How can a small protein grip a sheet where acidic side chains, which are costly to pull out of water, lie right beside aromatic rings? That is the problem posed by this site on an MRH domain of the human cation-independent mannose-6-phosphate receptor.

The target sequence is: VNGTITNPINGKSFSLGDIYFKLFRASGDMRTNGDNYLYEIQLSSITSSRNPACSGANICQVKPNDQHFSRKVGTSDKTKYYLQDGDLDVVFASSSKCGKDKTKSVSSTIFFHCDPLVEDGIPEFSHETADCQYLFSWYTSAVCPL

The starting design, an 80-residue minibinder, is: PLSPSQARRLAELGLPLLSQRRLGARSYVARFRDADGRIVRRAAEIDDQGSAKVYLNFRERARAASPSGYRSRFRVIELP

A model of the two together, with the target as the first chain:
């Protein structure tokens, strides 16, 4: 909640600061079939997307040229945090179904990396796994105090 | 999960495996050390035959002095 993460082992808390509240857009998901996806990411939940169906998600897949397409690939219920040696991974669940296997729901993971040479940084799309897991990398100074 | 022989292959490529965590039915988060000594985490997917693909997403700076920032590069390492 409110951008504070508590280490479950030592009980210490830290704040993600402004990156928790800001809306970011990750690009780079150009598929071989010509589809081009953009991901809206707001850790505090999306409130001001051009795609109203994204409202309430943490991560929403959209198409720049199709306002009717949106897909919530990350939501805050059952979010899991993995904190090890200052490395933070955040795993988001979703109720959206995997198109490759409708018995599975999609999920997303953000791999945060400390980079003291940037401020907020920008999350970047890595790839979608065969199990419909959407993976992002985010280099930012916000996680350096971990 | 990645096998000991697959981990040895990663180490031979300069990416010694430190740990791994299950992410999905056939996908894992692999934690390894890169050539600069930084710890990185990437997805590995293991097929029915036990072969693995490790998906590298790494950043490189944009052209010198450019205000365009960073760009991501994508590479897959295949480990039979």
């Amino acid at each position: 909640v409110n951008g504070t993460i508590t280490n479950p082992i030592n009980g210490k808390s830290f704040s993600l600061g402004d990156i928790y509240f800001k809306l970011f857009r990750a690009s780079g998901d150009m598929r071989t079939n010509g589809d081009n996806y953009l991901y809206e990411i707001q850790l505090s939940s999306i409130t001001s997307s051009r795609n109203p169906a994204c409202s309430g998600a943490n991560i929403c897949q959209v198409k720049p040229n199709d306002q009717h397409f949106s897909r919530k690939v990350g939501t805050s219920d059952k979010t899991k945090y993995y904190l090890q040696d200052g490395d933070l991974d955040v795993v988001f669940a979703s109720s959206s179904k995997c198109g490759k296997d409708k018995t599975k729901s999609v999920s997303s993971t953000i791999f945060f990396h400390c980079d003291p040479l940037v401020e907020d940084g920008i999350p970047e799309f890595s790839h979608e796994t065969a199990d419909c897991q959407y993976l992002f990398s985010w280099y930012t100074s916000a996680v350096c105090p971990l | 999960p990645l096998s000991p022989s697959q981990a040895r292959r990663l180490a031979e490529l300069g990416l010694p495996l430190l740990s791994q965590r299950r992410l999905g039915a056939r996908s894992y988060v692999a934690r390894f050390r890169d050539a600069d000594g930084r710890i990185v985490r990437r997805a590995a997917e293991i097929d029915d035959q036990g072969s693995a693909k490790v998906y590298l997403n790494f950043r490189e700076r944009a052209r010198a002095a450019s205000p365009s920032g960073y760009r991501s590069r994508f590479r897959v390492i295949e480990l039979p």

All structures and binding effects described here are predictions, and none has been measured. Each variant mutates the binder, beginning from the best design so far.

What happens with S to R at position 19, Y to E at position 55 and S to Y at position 72?

Predicted affinity is lower, so the starting design stays. Originally, strand residue Y55 rests on target H127, loop residue S72 hydrogen-bonds to target E124, and S19 grazes target Q84. The variant cannot be placed reliably, so the loss of those contacts is only a possible cause.

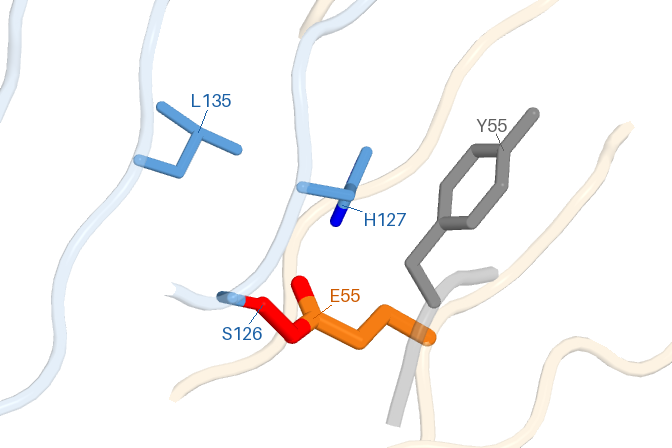
Y to E at position 55 near target S126, H127 and L135, with the old side chain gray, the new one orange and target residues blue. The close-ups each come from a single predicted structure, whose polar contacts are dashed; the discussion ignores those that don't recur across predictions.

What about Y to R at position 55 with F to Q at position 58?

Predicted affinity is much higher, and both mutations carry forward. In the fourth strand, R55 lies against target H127 as the tyrosine did, while loop position 58 has no lasting contact before or after. A positive charge may suit this acid-bearing face, but the contacts neither explain the gain nor say which mutation supplies it.

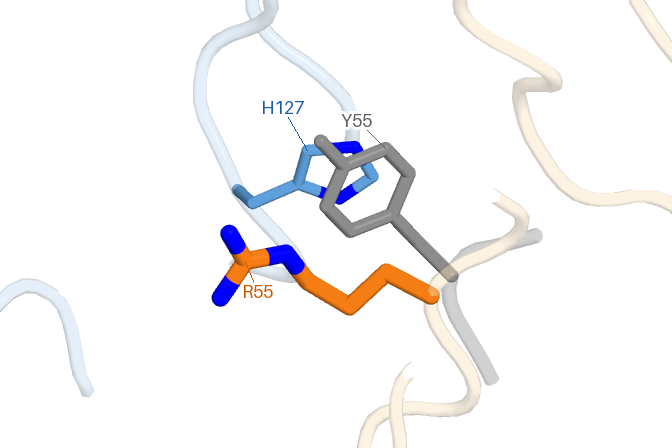
Y to R at position 55, beside target H127.

How does the binder respond to A to D at position 25 and R to L at position 42?

The pair is predicted to impair binding slightly and is dropped. Loop residue D25 keeps the backbone hydrogen bond to target D131 and adds a salt bridge to target K104. In the third strand, L42 gives up light contact with target H113 and S137, and neighboring binder R41 comes off target F111. These losses may outweigh the new charge pair.

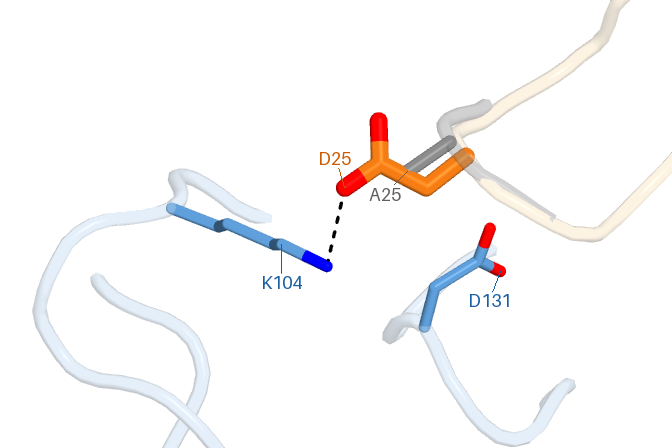
A to D at position 25, with target K104 and D131.

What follows from R to T at position 41, R to E at position 42 and N to L at position 57?

This variant has lower predicted affinity and is set aside. In the third strand, R41 forms salt bridges with target D87 and D89 and hydrogen-bonds to the target backbone at L88 and F112. The shorter threonine still reaches target D87, F111 and H113 but loses those links. E42 gains hydrogen bonds to target H113 and S137, and L57 trades a bond to target S126 for packing against target E124, S137 and Y139, apparently without making up the difference.

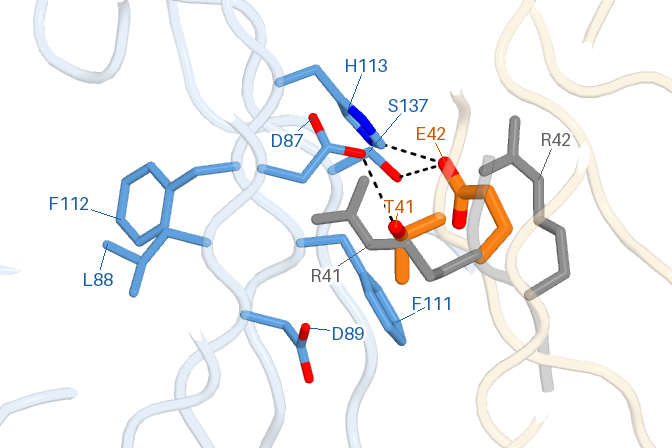
R to T at position 41 and R to E at position 42, with target D87, D89, F111, H113 and S137.

What do S to T at position 3 and N to P at position 57 do?

They are predicted to improve binding, and both are kept. Loop position 3 makes no stable contact either way. Proline in the fourth strand removes the hydrogen bond to target S126, the binder shifts, and its F74 settles against that serine. Proline restricts the backbone and might favor this seating, though its effect is not isolated.

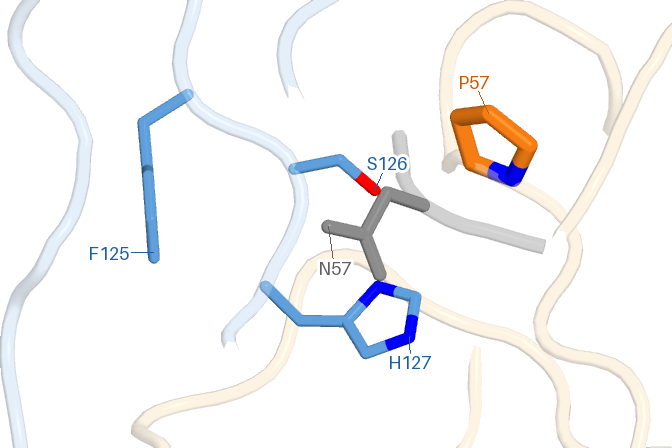
N to P at position 57, near target F125, S126 and H127.

And G to L at position 24 with R to K at position 59?

Predicted affinity is far lower, so neither stays. Both are loop positions at the fringe, G24 brushing target D131 and Q133, and R59 brushing target Y139. No dependable complex emerges for the variant. One possibility is that the loop at position 24 needs backbone angles that glycine adopts more easily than leucine.

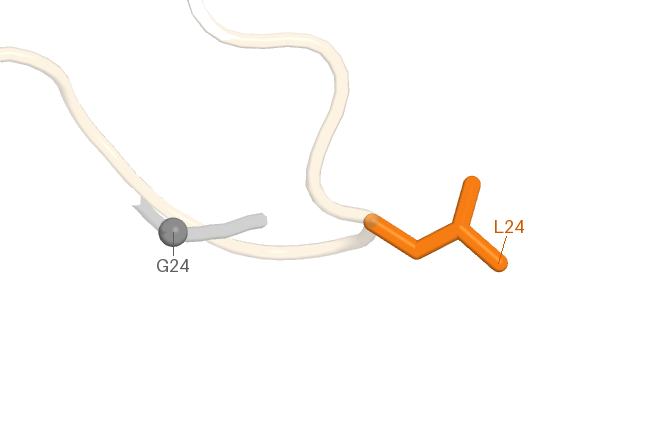
G to L at position 24, with the old binder overlaid on the new pose.

What comes of A to D at position 25, R to S at position 63 and A to V at position 64?

Predicted affinity is slightly higher, making this the best design so far. D25 again pairs with target K104 while its backbone holds target D131, and loop positions 63 and 64 have no persistent contact before or after. The salt bridge plausibly helps, but modestly at most, since it also appears in the slightly poorer variant carrying L42.

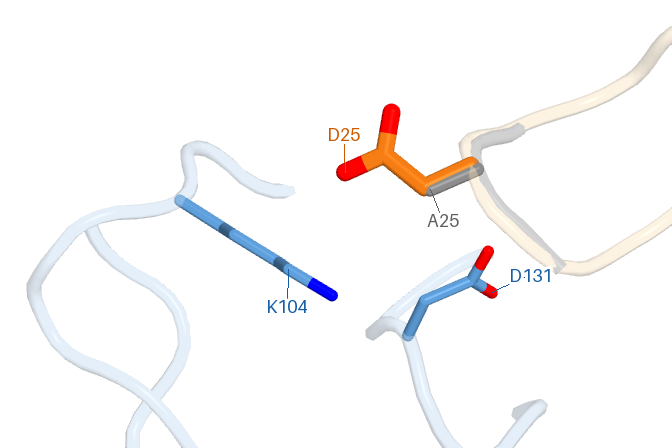
A to D at position 25, beside target K104 and D131.

How do Y to Q at position 70, R to L at position 71 and F to K at position 74 fare?

Together they are predicted to impair binding a little and are not retained. Loop positions 70 and 71 lose faint contacts around target M30, and in the fifth strand K74 does not replace the phenylalanine's packing against target H127. The binder also shifts. Losing that ring contact may account for the small cost.

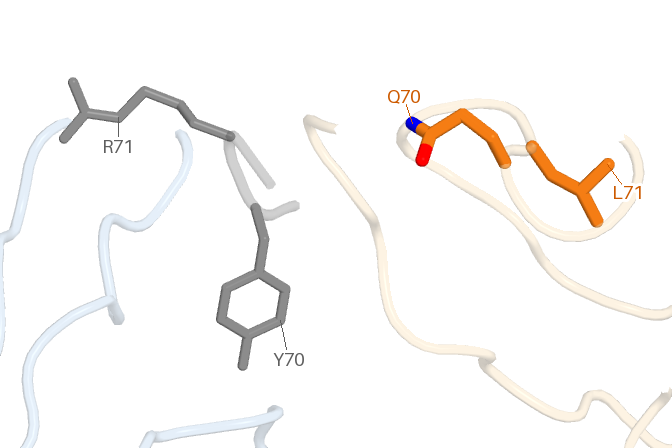
Y to Q at position 70 and R to L at position 71, with the old binder overlaid on the new pose.

What is the effect of R to A at position 26, A to D at position 35 and I to V at position 39?

Predicted affinity is essentially unchanged, and the best design so far stands. Loop position 26 bonds to target D131 through its backbone, which alanine can do too. Position 35 remains out of steady contact, and strand residue V39 still skims target D87. New contacts from binder Y70 and R73 bring no evident benefit.

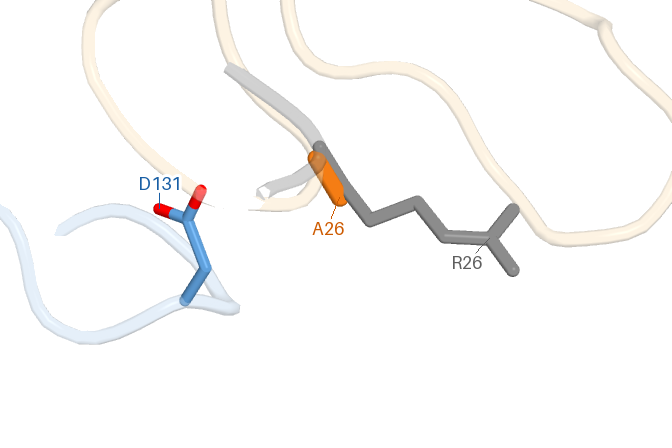
R to A at position 26, with target D131.

What if the mutations are Q to E at position 58 and Y to R at position 70?

They are predicted to impair binding and are discarded. Neither new loop residue holds the target, and the tyrosine's light touch on target D29 and M30 disappears. Elsewhere, binder R61 gains a hydrogen bond to target Y139, but binder R26 comes close to target K104. Repulsion between those positive charges may contribute.

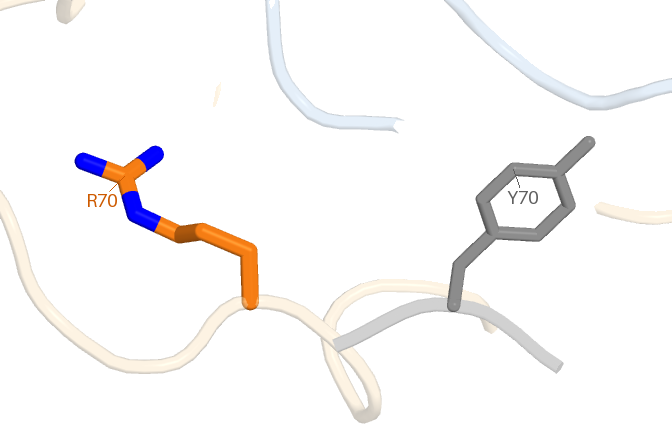
Y to R at position 70, with the old binder overlaid on the new pose.

Where do P to T at position 16 and R to A at position 26 lead?

They leave predicted affinity about the same and are not adopted. Loop position 16 has no regular partner, and A26 preserves the backbone bond to target D131. Binder Y70 gains contacts around target M30, while binder R41 loses its bond to target H113. With two similar results, the arginine side chain at position 26 looks dispensable.

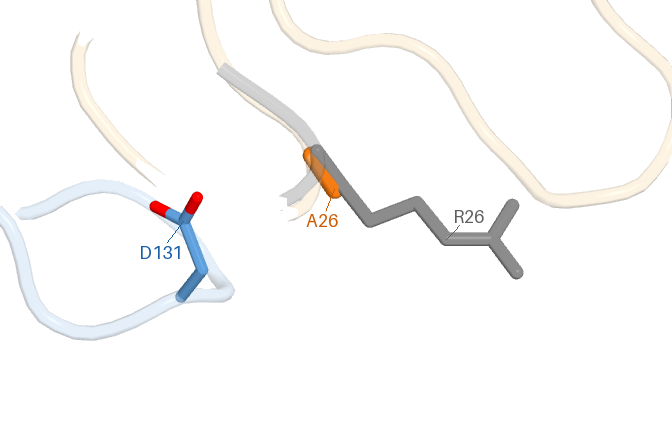
R to A at position 26, beside target D131.

What happens with R to E at position 21, R to Q at position 31 and R to Y at position 41?

Predicted affinity is much lower, and the variant is rejected. These arginines reach from three strands to the target's acids: R21 to D89, R31 to D85 and D87, and R41 to D87 and D89. The variant has no trustworthy pose. Removing the positive charges and adding a negative one probably spoils the match to this patch.

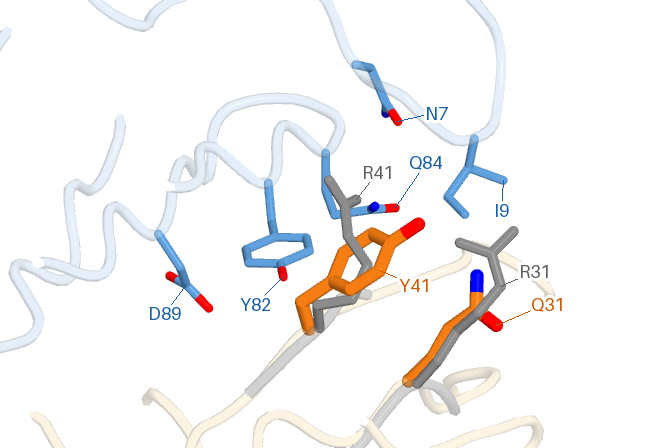
R to Y at position 41 and R to Q at position 31, with the old binder overlaid on the new pose and target Y82, Q84 and D89 among the residues drawn.

How about R to N at position 21 with Y to V at position 70?

This pair is predicted to impair binding severely and is left behind. R21 lies along target Y82 while pairing with target D89, a double role that short, neutral asparagine is unlikely to fill. Since Y70 makes only glancing contact, position 21 is the likelier cause, although the variant's placement is too uncertain to confirm it.

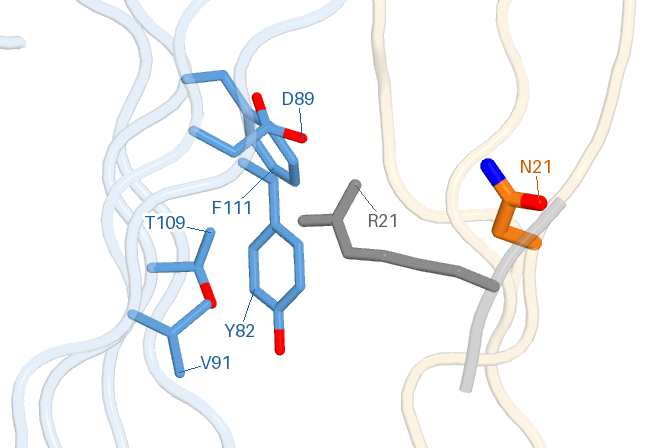
R to N at position 21, near target Y82, D89 and F111.

What results from V to R at position 29 and G to T at position 69?

Predicted affinity is far lower, so neither is carried forward. In the second strand, V29 sits against target F111. Arginine keeps that contact and even adds a salt bridge to target D89, but the binder shifts, and its R21, L23 and R31 lose packing against target D89, Q133 and Q84, respectively. Loop position 69 loses a faint contact with target M30. The long arginine may crowd an acid that already has partners.

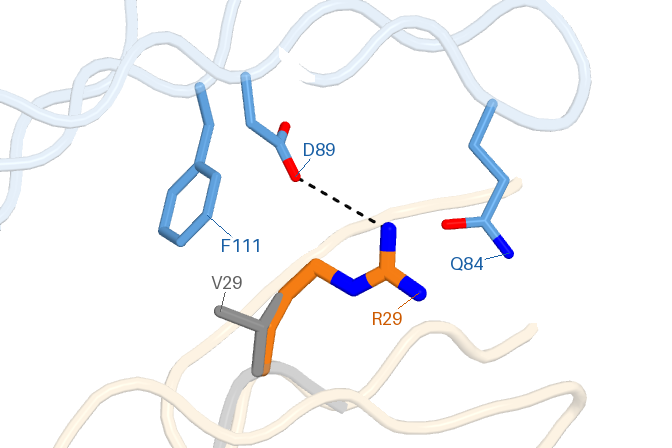
V to R at position 29, with target Q84, D89 and F111.

What do V to K at position 29, R to W at position 41 and E to Y at position 45 do?

They are predicted to impair binding greatly and are not kept. The mutations replace the valine on target F111, the arginine bridging target D87 and D89, and the glutamate that rests on target T129 and bonds to the backbone of target A130. No reliable arrangement is found, so the cause is uncertain, but tryptophan cannot supply arginine's salt bridges.

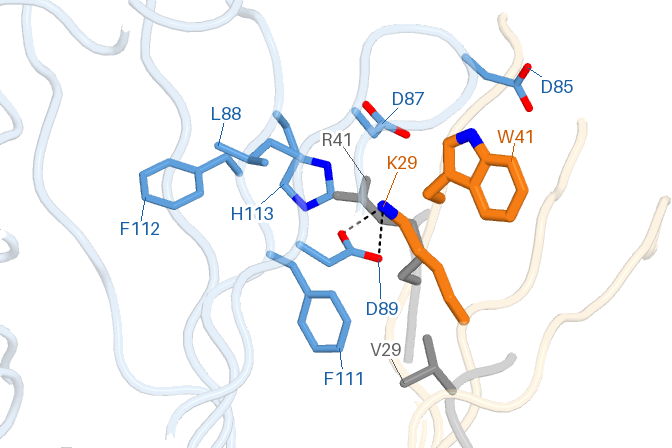
R to W at position 41 and V to K at position 29, near target D87, D89, F111 and H113.

Which design comes out best overall?

It carries T3, D25, R55, P57, Q58, S63 and V64. Its predicted affinity is much higher than the starting design's, and its interface is modelled with confidence.

Its sequence is: PLTPSQARRLAELGLPLLSQRRLGDRSYVARFRDADGRIVRRAAEIDDQGSAKVRLPQRERASVASPSGYRSRFRVIELP

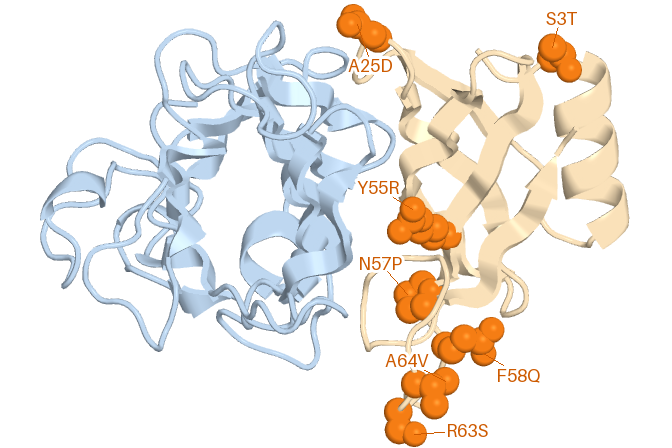
The whole final complex, with the target pale blue, the binder pale orange and side chains that differ from the start as orange spheres.

What does this target want from a binder?

The predictions favor arginines at binder positions 21, 31 and 41 facing target D85, D87 and D89, with a compact nonpolar residue at position 29 against target F111. Around that core, the favored design sets R55 and aromatic F74 against target H127, and E45 against target T129 and A130. Binder positions 25 and 26 hold target D131 through the backbone, and an acid at position 25 may add a little by reaching target K104.

Because the mutations come in groups, these individual roles remain inferences. The predictions argue against stripping out the core arginines, putting a long positive side chain at position 29 and, more tentatively, enlarging G24 or placing an acid at position 55. They favor preserving the central network over adding contacts that disturb it.